# Editing a minibinder against an Acinetobacter DUF4431 protein

The target is a DUF4431 domain-containing protein from Acinetobacter.

Target sequence: MKKIFISMLMVMPILSHAQNFYYGKPATISGKLIKIKSLHPNQETFGGNQIALALDQQLNVNGEEGLEKTKLIQLADSNMQRYNQYFKKEGKAIDVKCSELFRAETAHHTTKVLCFVDSVKYK

Starting binder: GKITPREFAKMAIDILGYVIEFSKKELRKKARKLLRKVEKAYRRNPHTPNIEEYKEMVKELRKIIEKVEDEEVRKTAMKELNKLQKLVDES

Modelled complex:
């Protein structure tokens, strides 16, 4: 007597993650690496290309001055070997753990929201 | 000529922003604190430079840059600081 094993397929709903993000807090973001042009007025010293993440999903970032919506986040990174690799990996899909999201504060900052990188995972 | 408050603030904030972008959290906190101090100094005296105050801020900025871990970031920031210090010293 063959027992028919009924495989119960657990259909877990795919939750669309509408996450609230906050300046000064960690975040995990996903997208593709792209080069953007620096708008710094001192192009000789601080000009050239910068690295940003073209996000898969829009982020809504909360701060004391209200909500900032963005699909583009410039990366800041204390690990320069890793930062230089971003330029070689333009167009690659990447997950980024940010130690913090922060607001543009200086002429170095080309996007409204920035990520200070803690770690990355290339896809 | 004499460095203007606008020239000092612009150059100091440019250097600090570069450090903030490429430095670890503890150093970023110190750099952001000095950045706000520079901004406040500019607001207090937007037309008349306070050269002694600028000399002290240059010293503080040098201490921050010396703690930058990446050699190339540290060298670039220090080169720009030396330009700023020369302008302040010539004033």

All structures here, and all verdicts on whether an edit strengthens, weakens or maintains binding, are computed rather than measured.

## Arginine 28 to aspartate

Q: The binder's Arg28, in helix 2, forms a salt bridge with target Glu100 and rests against Phe116. What does aspartate do here?

A: The predicted effect is strongly negative. The mutant cannot be placed reliably on the target, plausibly because two negative charges would now meet.

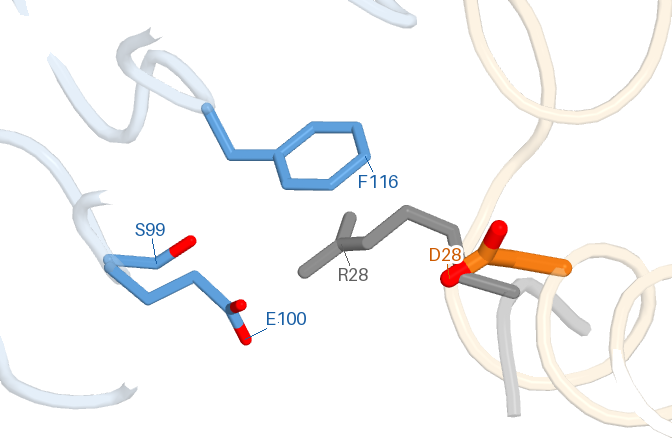
Arginine 28 (gray) to aspartate (orange), with target Glu100 and Phe116 in blue. Here and below, any dashes link polar atoms that lie close in one sampled model; the text counts only contacts that most of the models share.

## Glycine 17 to tyrosine

Q: In helix 1, binder Gly17 only grazes target Thr106 and His108. How does tyrosine fare?

A: It is predicted to be harmful. The ring leans on both residues, but binder Ile13, Tyr18 and Glu80 lose contacts, suggesting that its bulk displaces the binder.

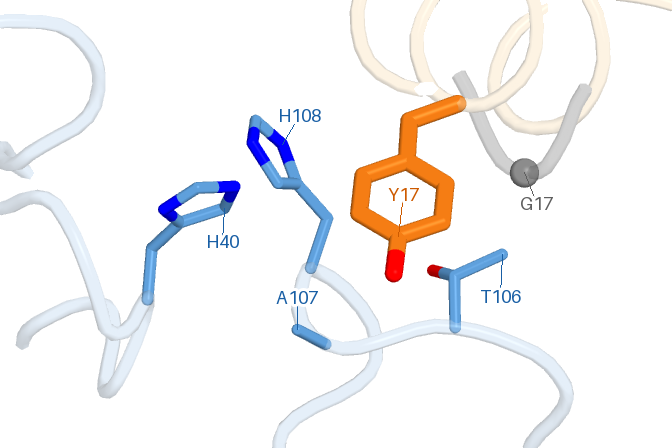
Glycine 17 to tyrosine, beside target Thr106 and His108.

## Glutamate 21 to alanine

Q: Binder Glu21, in helix 1, hydrogen-bonds to target Gln74, touches Ala76 and pairs backbones with Asp77. What happens with alanine?

A: Predicted binding weakens. Ala21 keeps the backbone bond and meets target His108, but loses Gln74 and Ala76. A methyl group probably fills too little of this site.

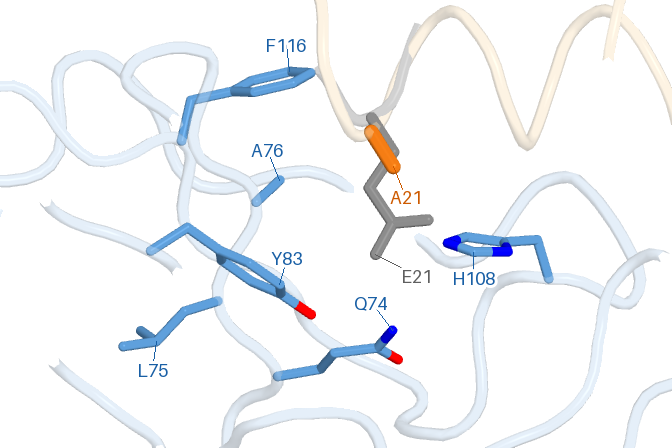
Glutamate 21 to alanine, near target Gln74, Ala76 and His108.

## Aspartate 14 to threonine

Q: Binder Asp14, in helix 1, touches and hydrogen-bonds to target His40, while its backbone bonds to His108. Does threonine suit this spot?

A: The predicted effect is negative. Thr14 adds contact with target Phe46 but gives up the His40 hydrogen bond, apparently a poor trade for this branched residue.

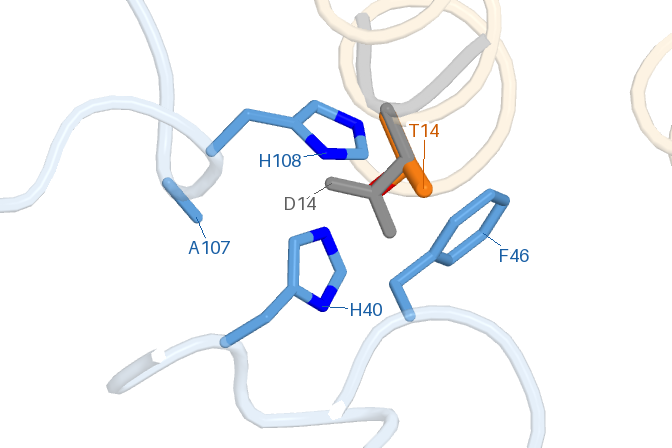
Aspartate 14 to threonine, with target His40, Phe46 and His108.

## Isoleucine 20 to valine

Q: Binder Ile20, in helix 1, brushes target Glu105 and Phe116. Does shortening it to valine matter?

A: The edit is predicted to be harmless, and the incumbent stays. Val20 settles against Phe116, so either hydrophobic side chain seems adequate.

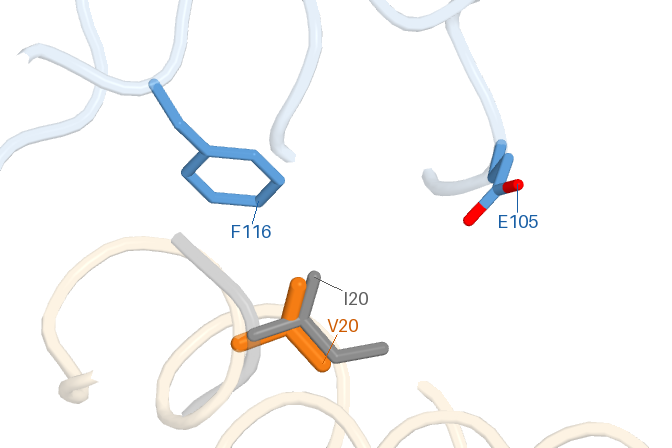
Isoleucine 20 to valine, beside target Glu105 and Phe116.

## Glutamate 21 to lysine

Q: What if binder Glu21, the partner of target Gln74, Ala76 and Asp77, reverses charge to lysine?

A: Predicted binding hardly moves, so glutamate remains. Lys21 keeps Ala76 and Asp77 and hydrogen-bonds to target Gln50 instead of Gln74. Filling the space may matter more than the sign of the charge.

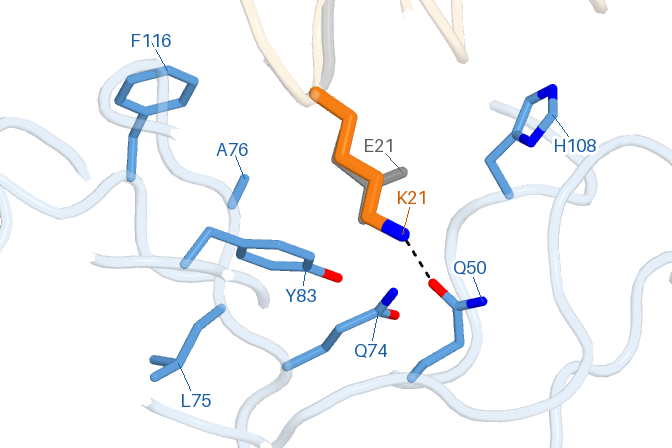
Glutamate 21 to lysine, near target Gln50, Gln74 and Ala76.

## Glycine 17 to glutamine

Q: Can flexible glutamine replace binder Gly17, which lightly touches target Thr106 and His108?

A: It is predicted to be very harmful. No dependable bound arrangement emerges. Crowding is plausible, though it does not explain why glutamine fares worse than tyrosine.

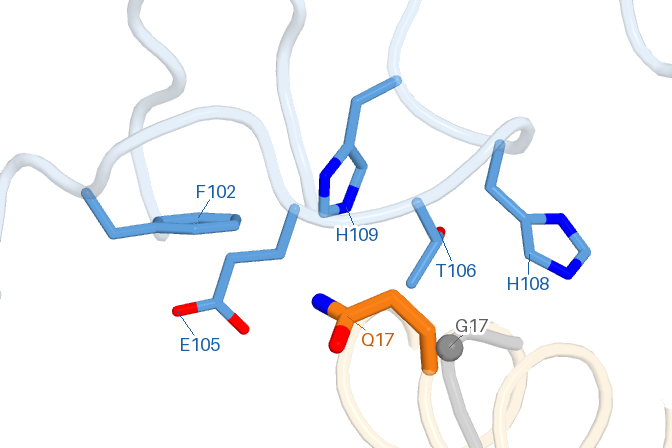
Glycine 17 to glutamine, with target Thr106, His108 and His109.

## Glutamate 80 to histidine

Q: From helix 4, binder Glu80 hydrogen-bonds to target Thr45 and lies against both it and Phe46. How does histidine compare?

A: Its predicted effect is negative. His80 still touches Thr45, but the hydrogen bond and Phe46 contact disappear, perhaps because a rigid ring cannot follow glutamate's path.

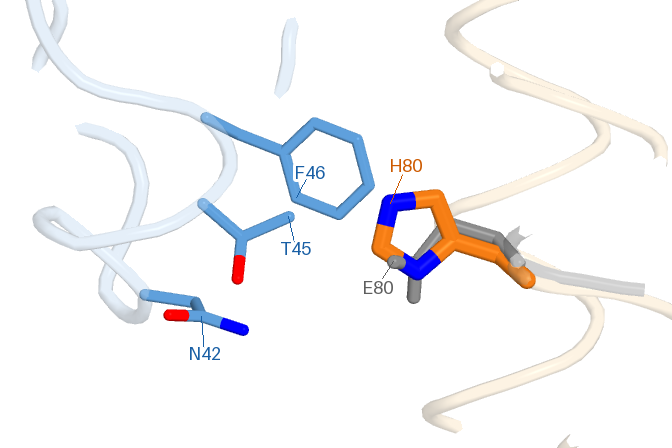
Glutamate 80 to histidine, beside target Thr45 and Phe46.

## Aspartate 14 to histidine

Q: Suppose binder Asp14, bonded to target His40 and His108, becomes histidine. What follows?

A: The predicted effect is neutral, and the incumbent stands. Like threonine, His14 loses the His40 hydrogen bond and gains target Phe46. Its ring may compensate better, but these contacts do not explain the difference.

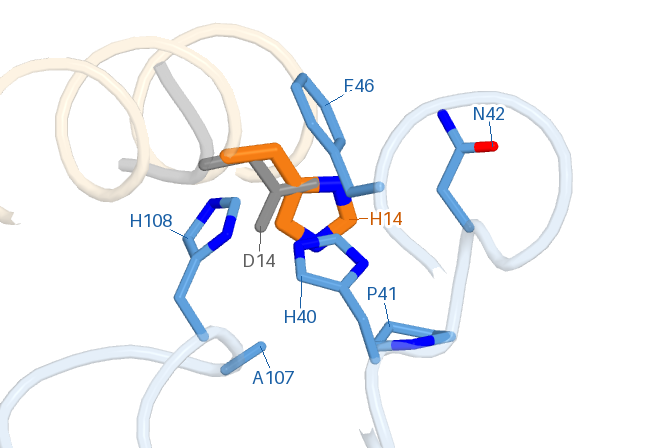
Aspartate 14 to histidine, near target His40, Phe46 and His108.

## Glycine 17 to aspartate

Q: Binder Gly17 skims target Thr106 and His108. What about a short, charged aspartate?

A: This edit is predicted to be harmful. Asp17 hydrogen-bonds to Thr106 and touches target His109, but binder Asp14 and Tyr18 lose their backbone bonds to His108. Even this side chain seems to disturb the helix's fit.

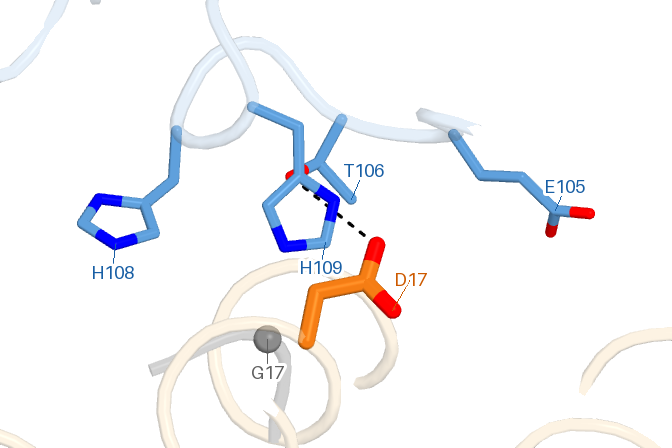
Glycine 17 to aspartate, with target Thr106, His108 and His109.

## Glutamate 80 to aspartate

Q: Binder Glu80 reaches target Thr45 and Phe46. What does aspartate, one carbon shorter, change?

A: Predicted binding falls sharply. Asp80 retains Phe46 but loses Thr45 altogether. Since the charge is unchanged, reach is the likely issue.

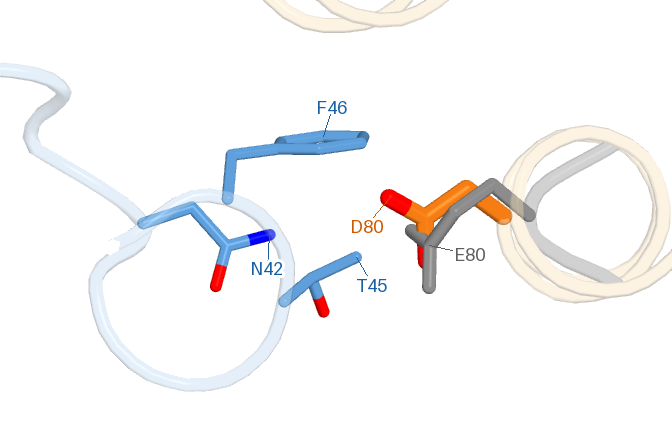
Glutamate 80 to aspartate, beside target Thr45 and Phe46.

## Phenylalanine 22 to serine

Q: Binder Phe22, in helix 1, nestles against target Met80 and Tyr83. How does a serine mutant fare?

A: The edit is predicted to be harmless, though it is not kept. Ser22 merely grazes target Asp77 and Ser78, and binder Glu21 and Arg28 lose their respective bonds to target Gln74 and Glu100. The contacts leave this tolerance unexplained.

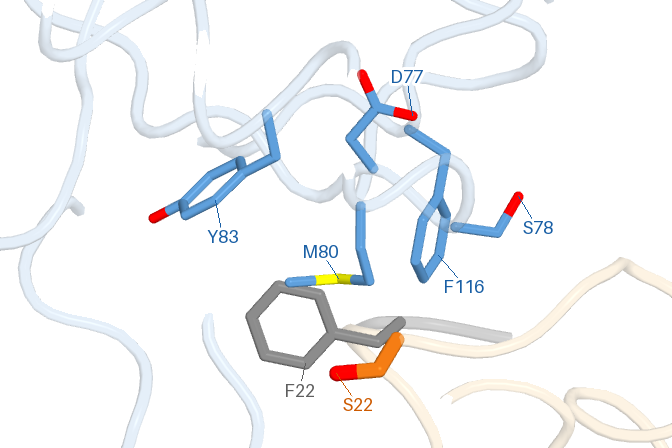
Phenylalanine 22 to serine, near target Asp77, Ser78, Met80 and Tyr83.

## Glutamate 21 to leucine

Q: Binder Glu21 hydrogen-bonds to target Gln74 alongside Ala76. What does nonpolar leucine do there?

A: The predicted effect is strongly positive, and this mutant becomes the incumbent. Leu21 gives up Gln74, sits against target Ala76 and His109, and keeps the backbone bond to Asp77. Binder Gly17 gains a backbone bond to His109, and binder Ile20 meets target Phe102. Given the alanine and lysine results, the site probably prefers substantial hydrophobic bulk.

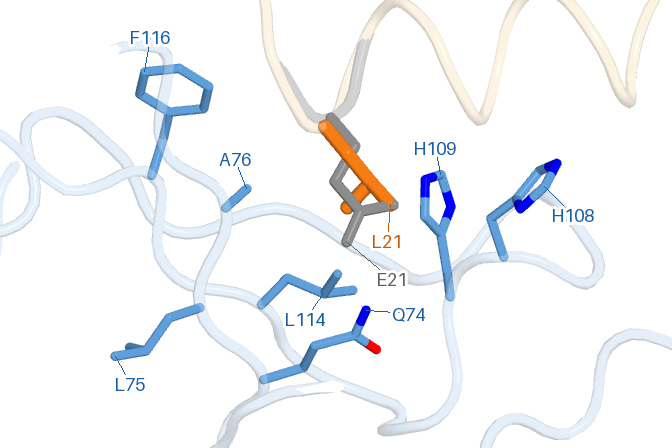
Glutamate 21 to leucine, with target Gln74, Ala76 and His109.

## Lysine 10 to glycine

Q: Binder Lys10, in helix 1, has no lasting contact with the target. Does glycine make a difference?

A: Essentially none is predicted, and lysine stays. Gly10 also finds no steady partner, which presumably explains the indifference.

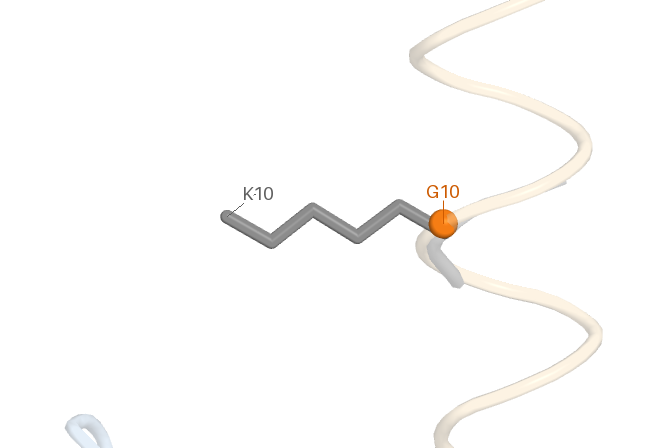
Lysine 10 to glycine, with no target residue close enough to draw.

## Glutamate 39 to arginine

Q: In the incumbent's helix 2, Glu39 lies near target Glu105, another negative charge. What happens with arginine?

A: The edit is predicted to be helpful and joins Leu21 in the incumbent. Arg39 hydrogen-bonds to the Glu105 backbone, and binder Arg32 recovers a salt bridge to Glu105 that was lost when Leu21 arrived. Replacing repulsion with attraction is the likely benefit.

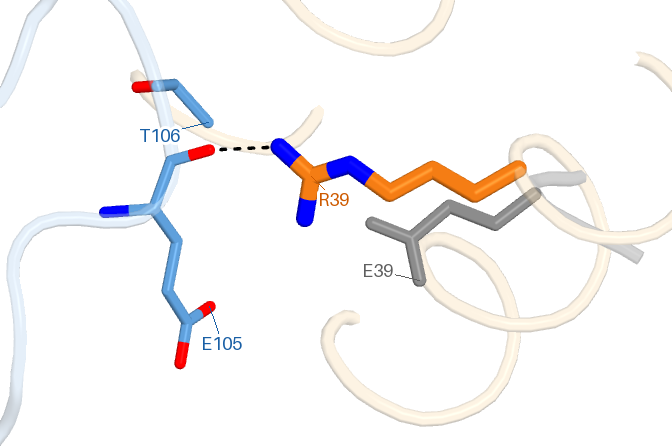
Glutamate 39 to arginine, beside target Glu105 and Thr106.

## Arginine 28 to lysine

Q: Binder Arg28 pairs with target Glu100 and leans on Phe116. Can lysine stand in?

A: It is predicted to be very harmful. Lys28 keeps Phe116 but loses the salt bridge, and binder Gly17 loses its bond to target His109. Positive charge alone seems insufficient without arginine's longer reach and broad, flat tip.

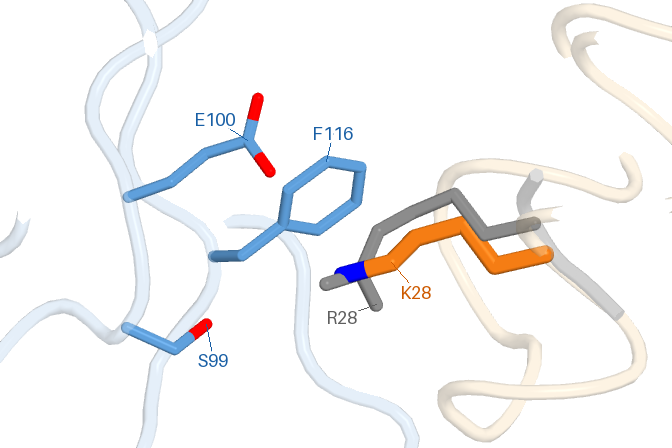
Arginine 28 to lysine, near target Glu100 and Phe116.

## Aspartate 14 to serine

Q: Binder Asp14 now touches target Phe46 as well as bonding to His40 and His108. How does serine compare?

A: The predicted effect is positive, making this mutant the incumbent. Ser14 loses Phe46 but hydrogen-bonds to both histidines while retaining its backbone bond to His108. Its small hydroxyl may fit where threonine's extra methyl interferes, although threonine was tried in an earlier incumbent.

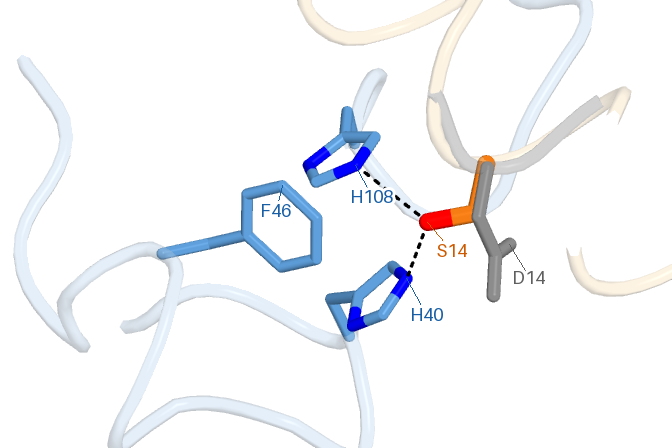
Aspartate 14 to serine, with target His40, Phe46 and His108.

## What this target wants

The best design combines glutamate 21 to leucine, glutamate 39 to arginine and aspartate 14 to serine. It is predicted to bind far better than the start, with a confidently modelled interface.

Final binder: GKITPREFAKMAISILGYVILFSKKELRKKARKLLRKVRKAYRRNPHTPNIEEYKEMVKELRKIIEKVEDEEVRKTAMKELNKLQKLVDES

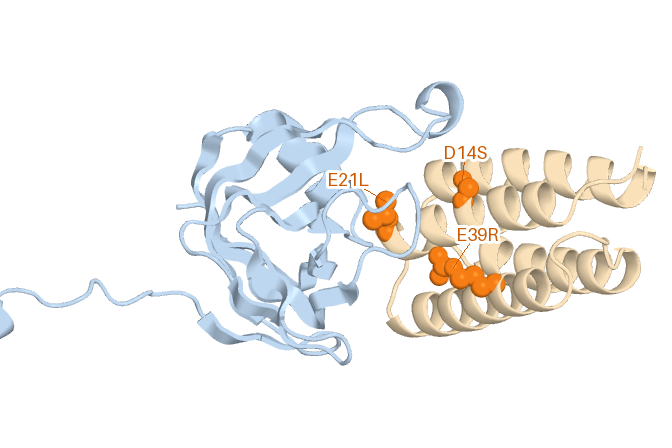
The final complex, with the target pale blue, the binder pale orange and the edited side chains as orange spheres.

On binder helix 1, the predictions favor hydrophobic leucine at 21 against target Ala76 and His109, a small hydrogen-bonding serine at 14 beside His40 and His108, and glycine at 17, where space appears tight. On helix 2, they favor arginines at 28 and 39, facing the target's acidic Glu100 and Glu105. On helix 4, they favor glutamate at 80, long enough to reach target Thr45 and Phe46.

Binder positions 10, 20 and 22 tolerate the edits tried. The predictions argue against adding bulk at 17, alanine at 21, threonine at 14, aspartate at 28 and histidine at 80. Even the conservative swaps to lysine at 28 and aspartate at 80 carry large predicted costs.